Mutating a nanobody against N-acetylneuraminic acid phosphatase

The target, N-acetylneuraminic acid phosphatase from a cartilaginous fish: MYIPISFKDRDSCKLLKYCLLYLYCYFPSHKTQVKDLLITQHGYEESAAHLVIEKFYMKLENGHPGSSMQRDIDKERALLFELAIQETNGTKPDKGLAAECYFLWKNTRLKHIHIPAEVKAMLRKLRQSYKLLLLTNGSSSVQREKIKVCQCEKYFDIIVVGGEQQEQKPASSIFQECFRLLEVKPDACVMIGDDLKTDIQGGVNAGVRATIWINNNNLKPDAHNAVPDHTVKTVLEVKDILERFN

The starting nanobody: EVQLVESGGGLVQPGGSLRLSCAASGFTFSDAYMSWVRQAPGKGLEWIGRISGSGKTYYNPSLKSLVTISRDNSKNTLYLQMNSLRAEDTATYYCAREVIISTGPKYEIYGAMDYWGQGTTVTVSS

A model of the two together, with the target as the first chain:
Amino acid sequence: MYIPISFKDRDSCKLLKYCLLYLYCYFPSHKTQVKDLLITQHGYEESAAHLVIEKFYMKLENGHPGSSMQRDIDKERALLFELAIQETNGTKPDKGLAAECYFLWKNTRLKHIHIPAEVKAMLRKLRQSYKLLLLTNGSSSVQREKIKVCQCEKYFDIIVVGGEQQEQKPASSIFQECFRLLEVKPDACVMIGDDLKTDIQGGVNAGVRATIWINNNNLKPDAHNAVPDHTVKTVLEVKDILERFN
Amino acid sequence: EVQLVESGGGLVQPGGSLRLSCAASGFTFSDAYMSWVRQAPGKGLEWIGRISGSGKTYYNPSLKSLVTISRDNSKNTLYLQMNSLRAEDTATYYCAREVIISTGPKYEIYGAMDYWGQGTTVTVSS
């Protein structure tokens, strides 16, 4: 008597938006420390110190040249502080102060970004069974610094930054690029994310097998939001859902 | 543990050909992007190219006509075929597992190599 042929090698999750963005919410200490430096050591009034910080963040989000990905990012960002200081005070460039502000900002910020140990362990286990792709929106400079500090290369097979692409989530074109890099069809992918308008909407529009919404803030979707196939409170619950596809 | 072991290096005469091999273990080889990188004596690293799990290849444009990257997923082995070798091709050749990091809309992917082999030395000498 022959034993029935059993199969199934189900190609599994190939698309995982990671909580890198979810952990990078607050840097009040890095803003406060640069502001205090300007006030206590350089004689700024509080309003002027605040304005320097605001101008720096505006330039950081809007002014990064995409064609200079391999340039010295520290020099480019220190220049943004220099411009912010000059525009606030109307004075000659002060490269020394700009560098001081930038490295204080950078080093304080870096102390607060990390991937929790339990999330690292989960990603290592998932990577044994799945190809993991990190898809993040935002500018090249901001996201690459987070990726470097968190050492995301240790946990993901592919990393795609939306600001380095023609379009960002939820646009179909960035998902098609992800499927090309993963070498899979959309129906072999699971989209996991915390933003209904970009992650879940993009996954639904791209035709992924399933969408998993991480609702760690107990948000209530409105009638216009895409409907996720699954909802979890933390990324740590994703493993249990992925096992159901096998 | 991830291990990458290159072999096939040695002394070769100008105009000759050589095939390097890289034996991989400790990960799902067929899912990984793999790359070749070389370093000439006293020089920096030079990316040669990469190959996807399915066998799609990407080359450094300056080397594209000189090299061929292939893989045998049934043997967990990566290959680099080099032809018409010249003295400037003298280098240590490394295989690496590559994490793909973002592309522009029309350009090749540049990635990080999270694991490297120890390298194999190729000497092209008349």
């Amino acid at each position: 008597m022959y034993i029935p042929i059993s199969f199934k090698d189900r190609d599994s999750c190939k698309l995982l938006k990671y909580c890198l963005l979810y952990l990078y919410c607050y840097f009040p200490s890095h803003k406060t420390q640069v502001k205090d430096l300007l006030i206590t050591q350089h004689g700024y009034e509080e309003s002027a110190a605040h304005l320097v910080i605001e101008k720096f963040y505006m330039k950081l989000e809007n002014g990064h040249p995409g064609s200079s990905m391999q340039r010295d990012i520290d020099k480019e960002r220190a220049l943004l502080f220099e411009l912010a200081i000059q525009e606030t005070n109307g004075t000659k460039p002060d490269k020394g102060l700009a560098a001081e502000c930038y490295f204080l900002w950078k080093n304080t910020r870096l102390k607060h970004i990390h991937i929790p140990a339990e999330v690292k362990a989960m990603l290592r286990k998932l990577r044994q069974s799945y190809k993991l792709l990190l898809l993040t929106n935002g500018s090249s400079s901001v996201q690459r610094e987070k990726i470097k500090v968190c050492q995301c290369e240790k946990y993901f097979d592919i990393i795609v930054v939306g600001g380095e692409q023609q379009e960002q989530k939820p646009a179909s074109s960035i998902f098609q690029e992800c499927f090309r890099l993963l070498e899979v069809k959309p129906d072999a992918c699971v989209m996991i994310g915390d933003d209904l308008k970009t992650d879940i909407q993009g996954g639904v529009n791209a035709g992924v097998r399933a969408t998993i919404w991480i609702n760690n803030n107990n948000l209530k979707p409105d009638a216009h939001n895409a409907v996720p196939d699954h909802t979890v409170k933390t990324v740590l619950e994703v493993k249990d859902i992925l096992e159901r596809f096998n | 543990e991830v291990q990458l072991v290159e072999s096939g290096g040695g002394l070769v005469q100008p105009g000759g050909s050589l095939r390097l091999s890289c034996a991989a273990s400790g990960f799902t080889f067929s899912d990984a992007y793999m790359s070749w990188v070389r370093q000439a004596p006293g020089k920096g690293l030079e990316w040669i190219g990469r190959i996807s799990g399915s066998g799609k290849t990407y080359y450094n444009p300056s080397l594209k006509s000189l090299v061929t990257i292939s893989r045998d997923n049934s043997k967990n082995t990566l290959y680099l075929q080099m032809n018409s070798l010249r003295a400037e091709d003298t280098a240590t050749y490394y295989c690496a597992r590559e994490v793909i990091i973002s592309t522009g809309p029309k350009y090749e992917i540049y990635g990080a190599m999270d694991y490297w082999g120890q390298g194999t030395t190729v000497t092209v000498s008349s």

The site is a target strand, Ile158 to Val161, with the helices and loops around it. The nanobody's CDR3 pairs with the strand through backbone hydrogen bonds from Ile100 and Ser102. CDR1 meets target Lys131 and Leu181, while Ser52 and Ser54 in CDR2 hydrogen-bond to target Glu183. Numbering is sequential along each chain and follows no antibody scheme. Every structure and binding outcome here is computed rather than measured.

1. Ser54→Tyr in CDR2 is predicted to diminish binding relative to the start. Serine hydrogen-bonds to target Glu183 through both backbone and side chain. The tyrosine candidate cannot be placed reliably on the target, so there are no new contacts to explain the loss. Serine stays.

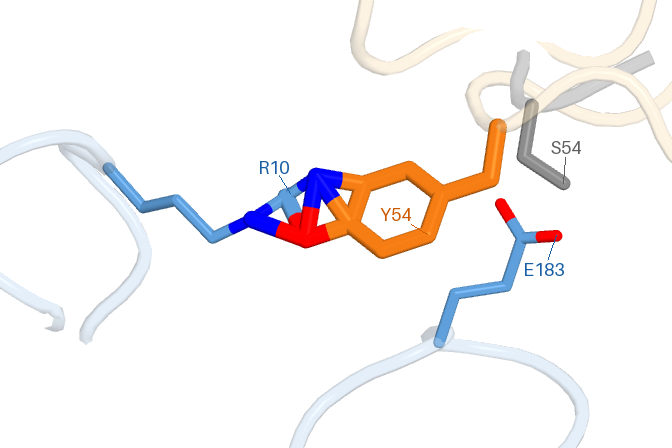
Ser54→Tyr with target Arg10 and Glu183, showing the old side chain in gray, the new one in orange and target residues in blue. Only one of the repeated predictions is pictured each time, with dashes for its possible hydrogen bonds; some don't hold up in repeat predictions, and the text doesn't count them.

2. Ala32→Lys in CDR1 comes out ahead in the prediction. Alanine has no consistent contact, whereas lysine reaches target Asp157 and forms a salt bridge. That pairing probably outweighs the nearby positive charge of target Arg127 and the loss of packing between binder Pro105 and target Gln166. This becomes the best design so far.

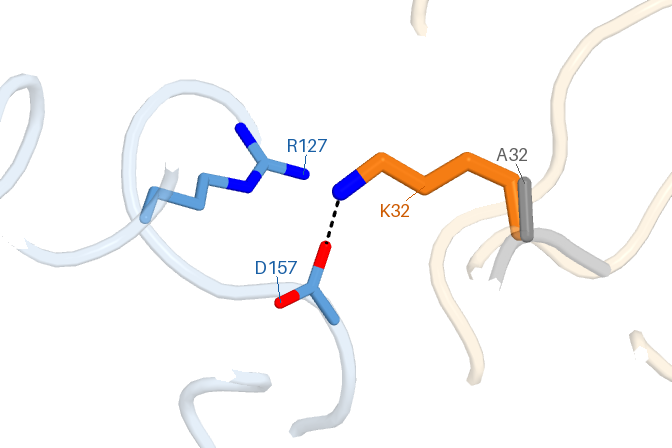
Ala32→Lys with target Arg127 and Asp157.

3. With Gly53→Asn in CDR2, the nanobody is predicted to bind more weakly. Glycine only grazes target Glu183, and asparagine brushes Lys131, Leu182 and Glu183 without gaining a firm interaction. The loop may need glycine's backbone freedom, though the contacts do not establish that. Glycine is retained.

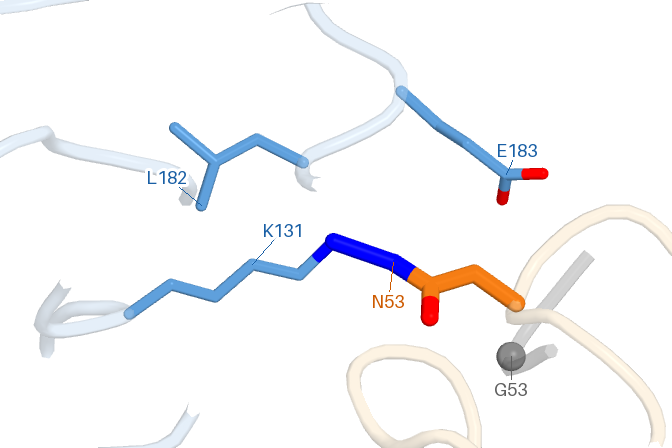
Gly53→Asn with target Lys131, Leu182 and Glu183.

4. Asp31→Ile in CDR1 leaves predicted binding about the same. Aspartate rests against target Lys131, and isoleucine extends that contact to Asp11 and Tyr130. Binder Thr28 and Lys32 also gain hydrogen bonds to the backbones of target Gln128 and Arg127, respectively. The added contacts bring no clear benefit, and Asp31 stays.

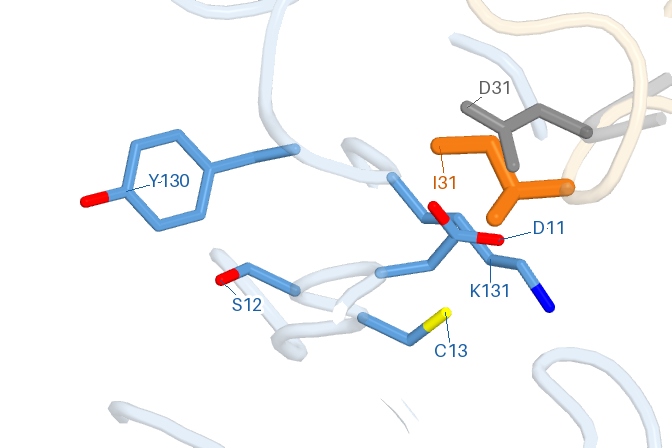
Asp31→Ile with target residues including Asp11, Tyr130 and Lys131.

5. Ser102→Thr in CDR3 comes out roughly level in the prediction. Both residues pair with the backbone of target Ile159 and use their hydroxyl to bond to the backbone of Val161. Threonine trades serine's contacts with target Glu164 for packing against Val160 and hydrogen bonds to Arg144 and Gln165. The exchange appears even and is not carried forward.

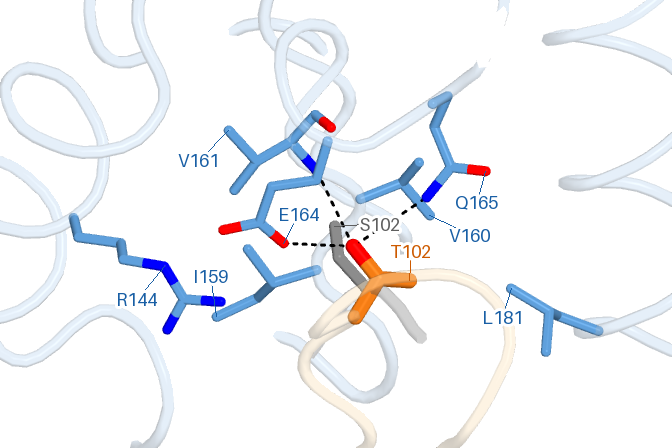
Ser102→Thr with target Arg144, Ile159 to Val161, Glu164 and Gln165.

6. Ser102→Val is predicted to boost binding. Valine gives up serine's contacts with target Glu164 but lies against Val160 and pairs backbone to backbone with Val161 as well as Ile159. The backbone of binder Gly104 gains hydrogen bonds to target Glu164 and Gln165, and that of binder Tyr107 to Gln165. Threonine has a similar shape and also reaches Val160, so the gain plausibly comes from removing the hydroxyl and letting the strand pairing extend. Val102 joins Lys32 in the best design so far.

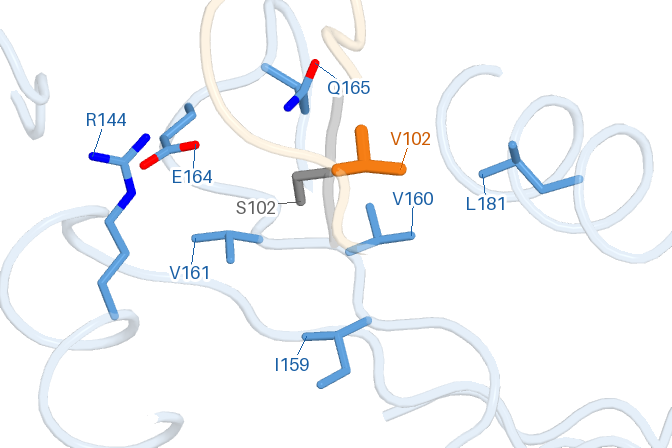
Ser102→Val beside target Ile159 to Val161, Glu164 and Gln165.

7. Lys56→Val in CDR2 makes little difference to predicted binding. Lysine sits near the like charge of target Arg180, while valine only skims Glu183. Any repulsion relieved seems minor, and lysine remains.

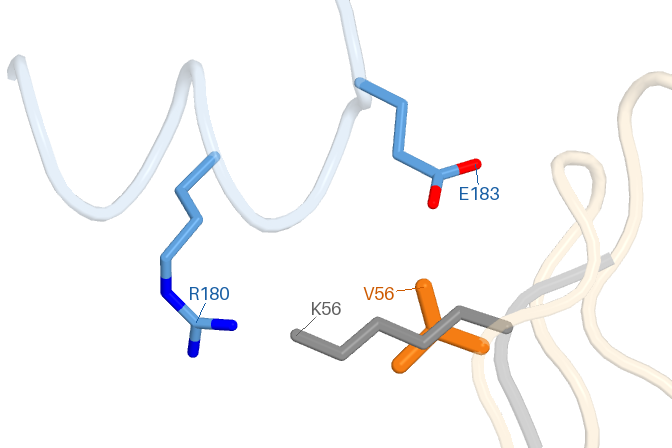
Lys56→Val with target Arg180 and Glu183.

8. The Ser54→Glu candidate is predicted to bind about as well as the best design so far. The side-chain hydrogen bond to target Glu183 disappears, but the backbone one survives, and the two glutamates lie together despite their matching charges. This suggests that the serine hydroxyl is dispensable here. The mutation is not kept.

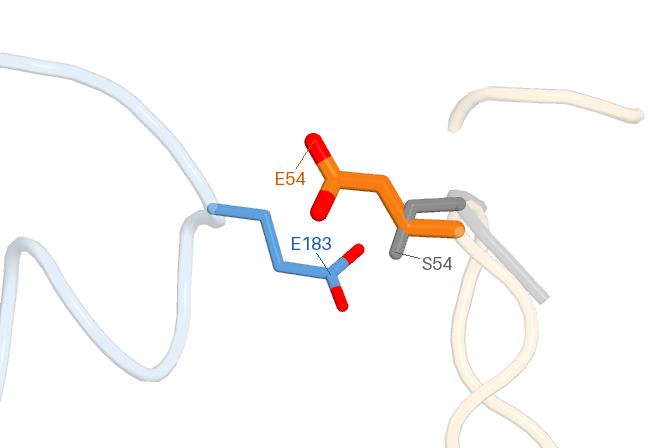
Ser54→Glu with target Glu183.

9. Thr28→Ile in CDR1 and Ile100→Leu in CDR3 together come out ahead in the prediction. Position 28 goes from a glancing contact with target Gln128 to packing against Ser129. Leucine keeps isoleucine's backbone bonds to target Asp157 and Ile159 and its contact with Ile158, while binder Tyr107 loses its backbone bond to target Gln165. Better nonpolar fit at either position could be responsible, and this candidate cannot separate them. Both mutations are carried forward.

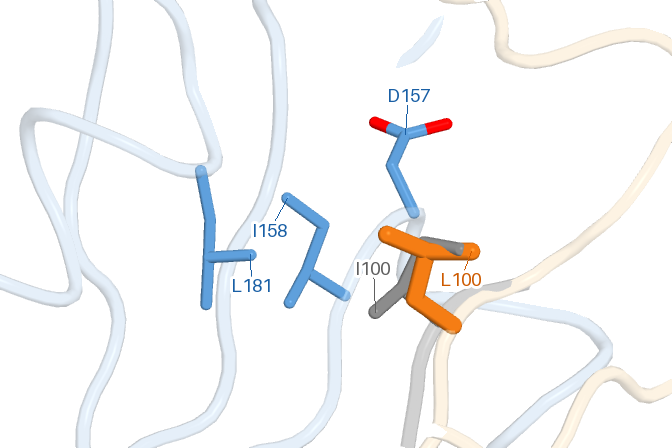
Ile100→Leu with target Asp157, Ile158 and Leu181.

10. Combining Ser54→Tyr with Val102→Met is predicted to diminish binding. Tyrosine keeps the backbone bond to target Glu183 and replaces the side-chain bond with packing. Methionine preserves the strand pairing and reaches beyond target Val160 to Glu177 and Leu181, but binder Gly104 loses its bond to target Gln165. Tyr54 is unfavorable alone in candidate 1, so methionine is not necessarily to blame. Neither is kept.

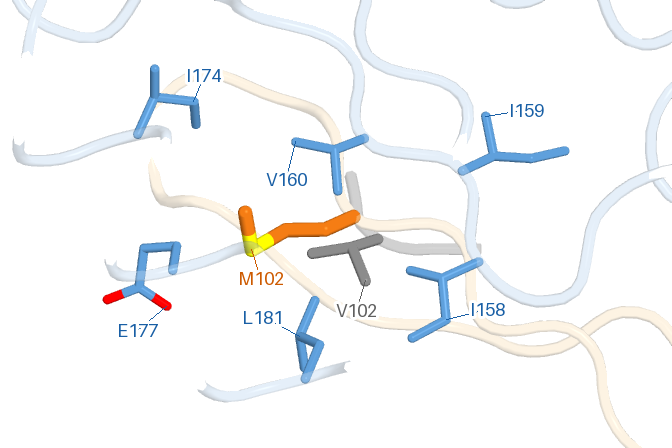
Val102→Met with target Ile158 to Val160, Ile174, Glu177 and Leu181.

11. Ser52→Lys in CDR2 comes out far behind in the prediction. Serine hydrogen-bonds to target Glu183, and although lysine offers a complementary charge, the candidate has no dependable binding geometry. The position may have room only for a small side chain. Ser52 stays.

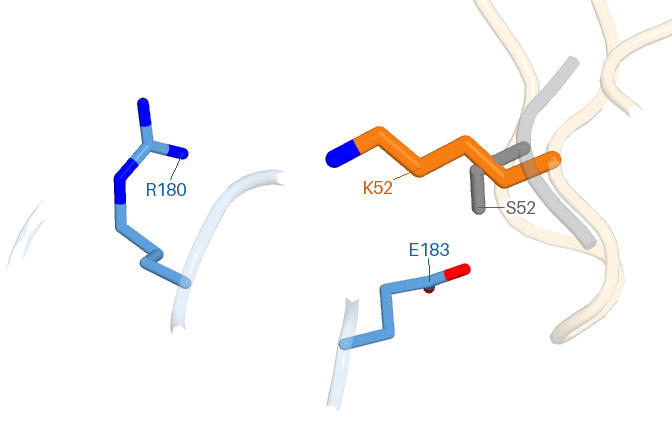
Ser52→Lys with target Arg180 and Glu183.

12. With Leu100→Val, the nanobody is predicted to bind more weakly. The backbone bonds to target Asp157 and Ile159 persist, as does contact with Ile158, and binder Val102 even gains contact with target Leu181. These contacts do not explain the loss, although the shorter side chain may fill the space less well. Leucine is retained.

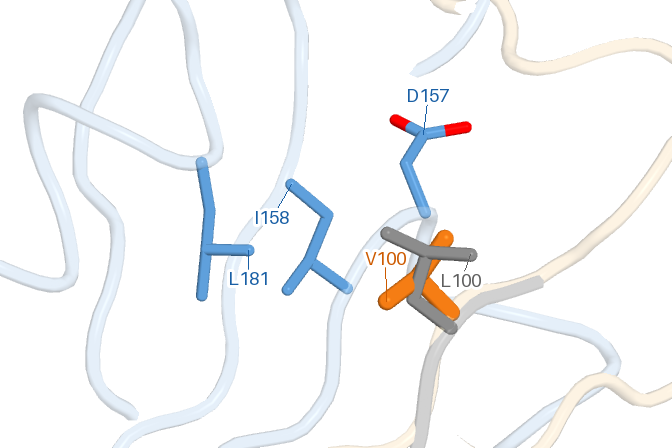
Leu100→Val with target Asp157, Ile158 and Leu181.

13. Tyr33→Val in CDR1 plus Gly104→Tyr in CDR3 is predicted to diminish binding sharply. In the best design so far, Tyr33 bonds to the backbone of target Leu181, and the Gly104 backbone bonds to target Glu164 and Gln165. The candidate yields no trustworthy complex. Valine cannot make tyrosine's hydrogen bond, and a ring at 104 could crowd the loop, so either or both may be responsible. Both are dropped.

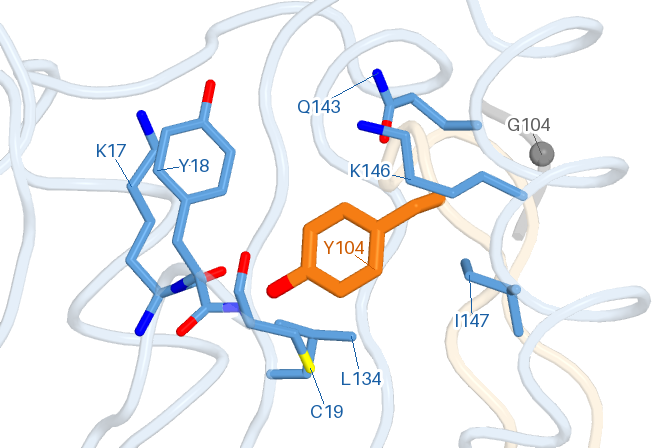
Gly104→Tyr laid onto the earlier design's pose, with target residues including Tyr18, Gln143, Lys146 and Ile147.

14. The candidate carrying Ser52→Tyr and, in CDR3, Tyr107→Ile is predicted to bind far more weakly. Tyr52 leans on target Glu183 without serine's hydrogen bond, and Ile107 keeps contact with target Glu177 but loses Gln165. The nanobody shifts, bringing its Tyr33 against target Lys131 and Ile158 and taking its Asp31 off Lys131. Binder Val102 swaps its backbone bond with target Val161 for one with Arg144, and binder Gly104 loses its bond to target Glu164. Bulk at 52 is a plausible cause, given candidate 11, but is not isolated here. Neither mutation is kept.

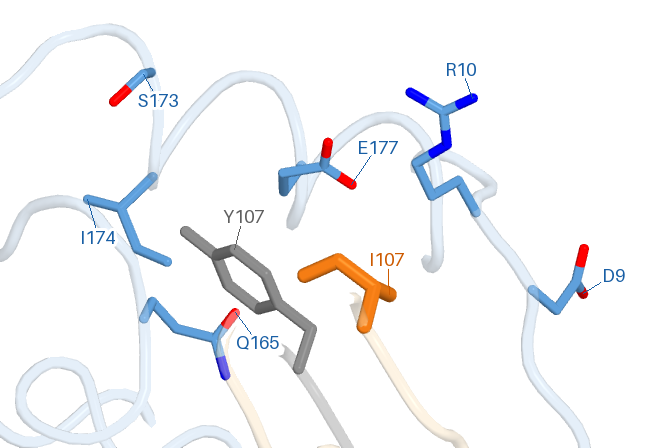
Tyr107→Ile with target residues including Gln165, Ser173, Ile174 and Glu177.

15. Ser54→Arg leaves predicted binding essentially unchanged. Arginine keeps the backbone bond that serine makes to target Glu183, lies against that residue and hydrogen-bonds to its main chain, without forming a salt bridge. Binder Thr103 gains contact with target Arg144. Since glutamate is tolerated too, charge at 54 seems to matter little. Serine stays.

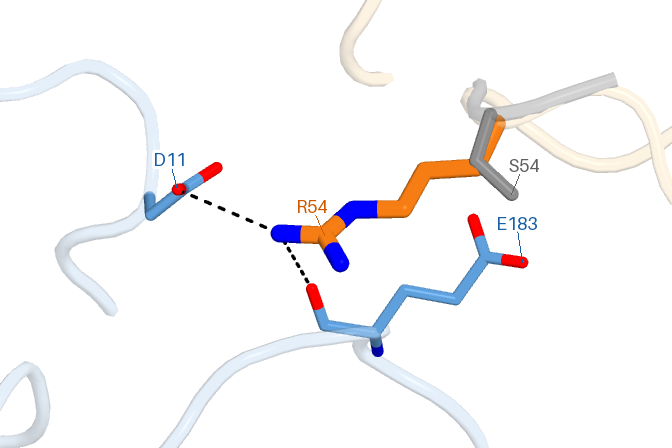
Ser54→Arg with target Asp11 and Glu183.

16. Asp114→Arg in CDR3 comes out behind in the prediction. Aspartate forms a salt bridge with target Arg127, whereas arginine lies against the positively charged target Lys154. Trading attraction for repulsion probably explains the loss, and Asp114 is retained.

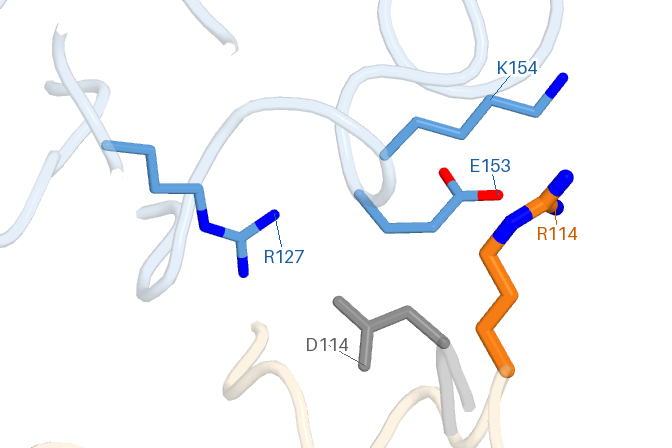
Asp114→Arg with target Arg127, Glu153 and Lys154.

The best design overall is candidate 9, which carries Thr28→Ile, Ala32→Lys, Ile100→Leu and Ser102→Val. It is predicted to bind much more tightly than the start, with a confidently modelled interface.

Its sequence: EVQLVESGGGLVQPGGSLRLSCAASGFIFSDKYMSWVRQAPGKGLEWIGRISGSGKTYYNPSLKSLVTISRDNSKNTLYLQMNSLRAEDTATYYCAREVLIVTGPKYEIYGAMDYWGQGTTVTVSS

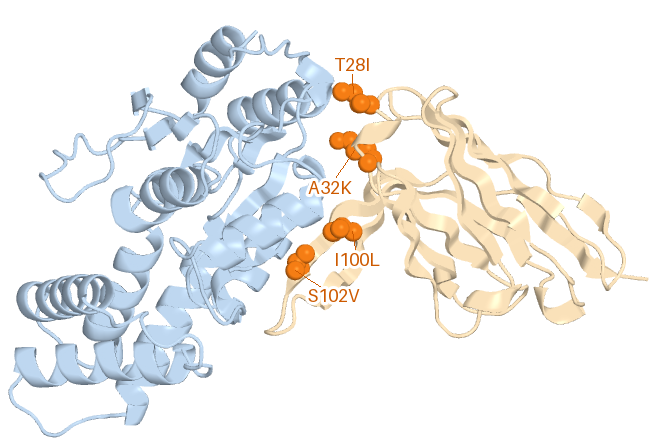
The final complex, with the target in pale blue, the nanobody in pale orange and side chains that differ from the start as orange spheres.

Against this target, the predictions favor a CDR3 that pairs its backbone with target Asp157, Ile159 and Val161 and lays nonpolar side chains on Ile158 and Val160. Valine suits binder position 102 better than serine or threonine, and leucine suits 100 better than valine. Leucine's advantage over isoleucine is unresolved, because it arrives together with Ile28. Around the strand, the predictions favor binder Lys32 opposite target Asp157, binder Asp114 opposite target Arg127, and a small hydrogen-bonding serine at 52 facing target Glu183, followed by glycine at 53.

Binder Tyr33, Gly104 and Tyr107 are sensible to keep, although each is changed only in a double mutant. Positions 31 and 56 tolerate the replacements tried, and 54 accepts either charge. The predictions argue against bulky residues at 52, tyrosine at 54 and charge reversal at 114.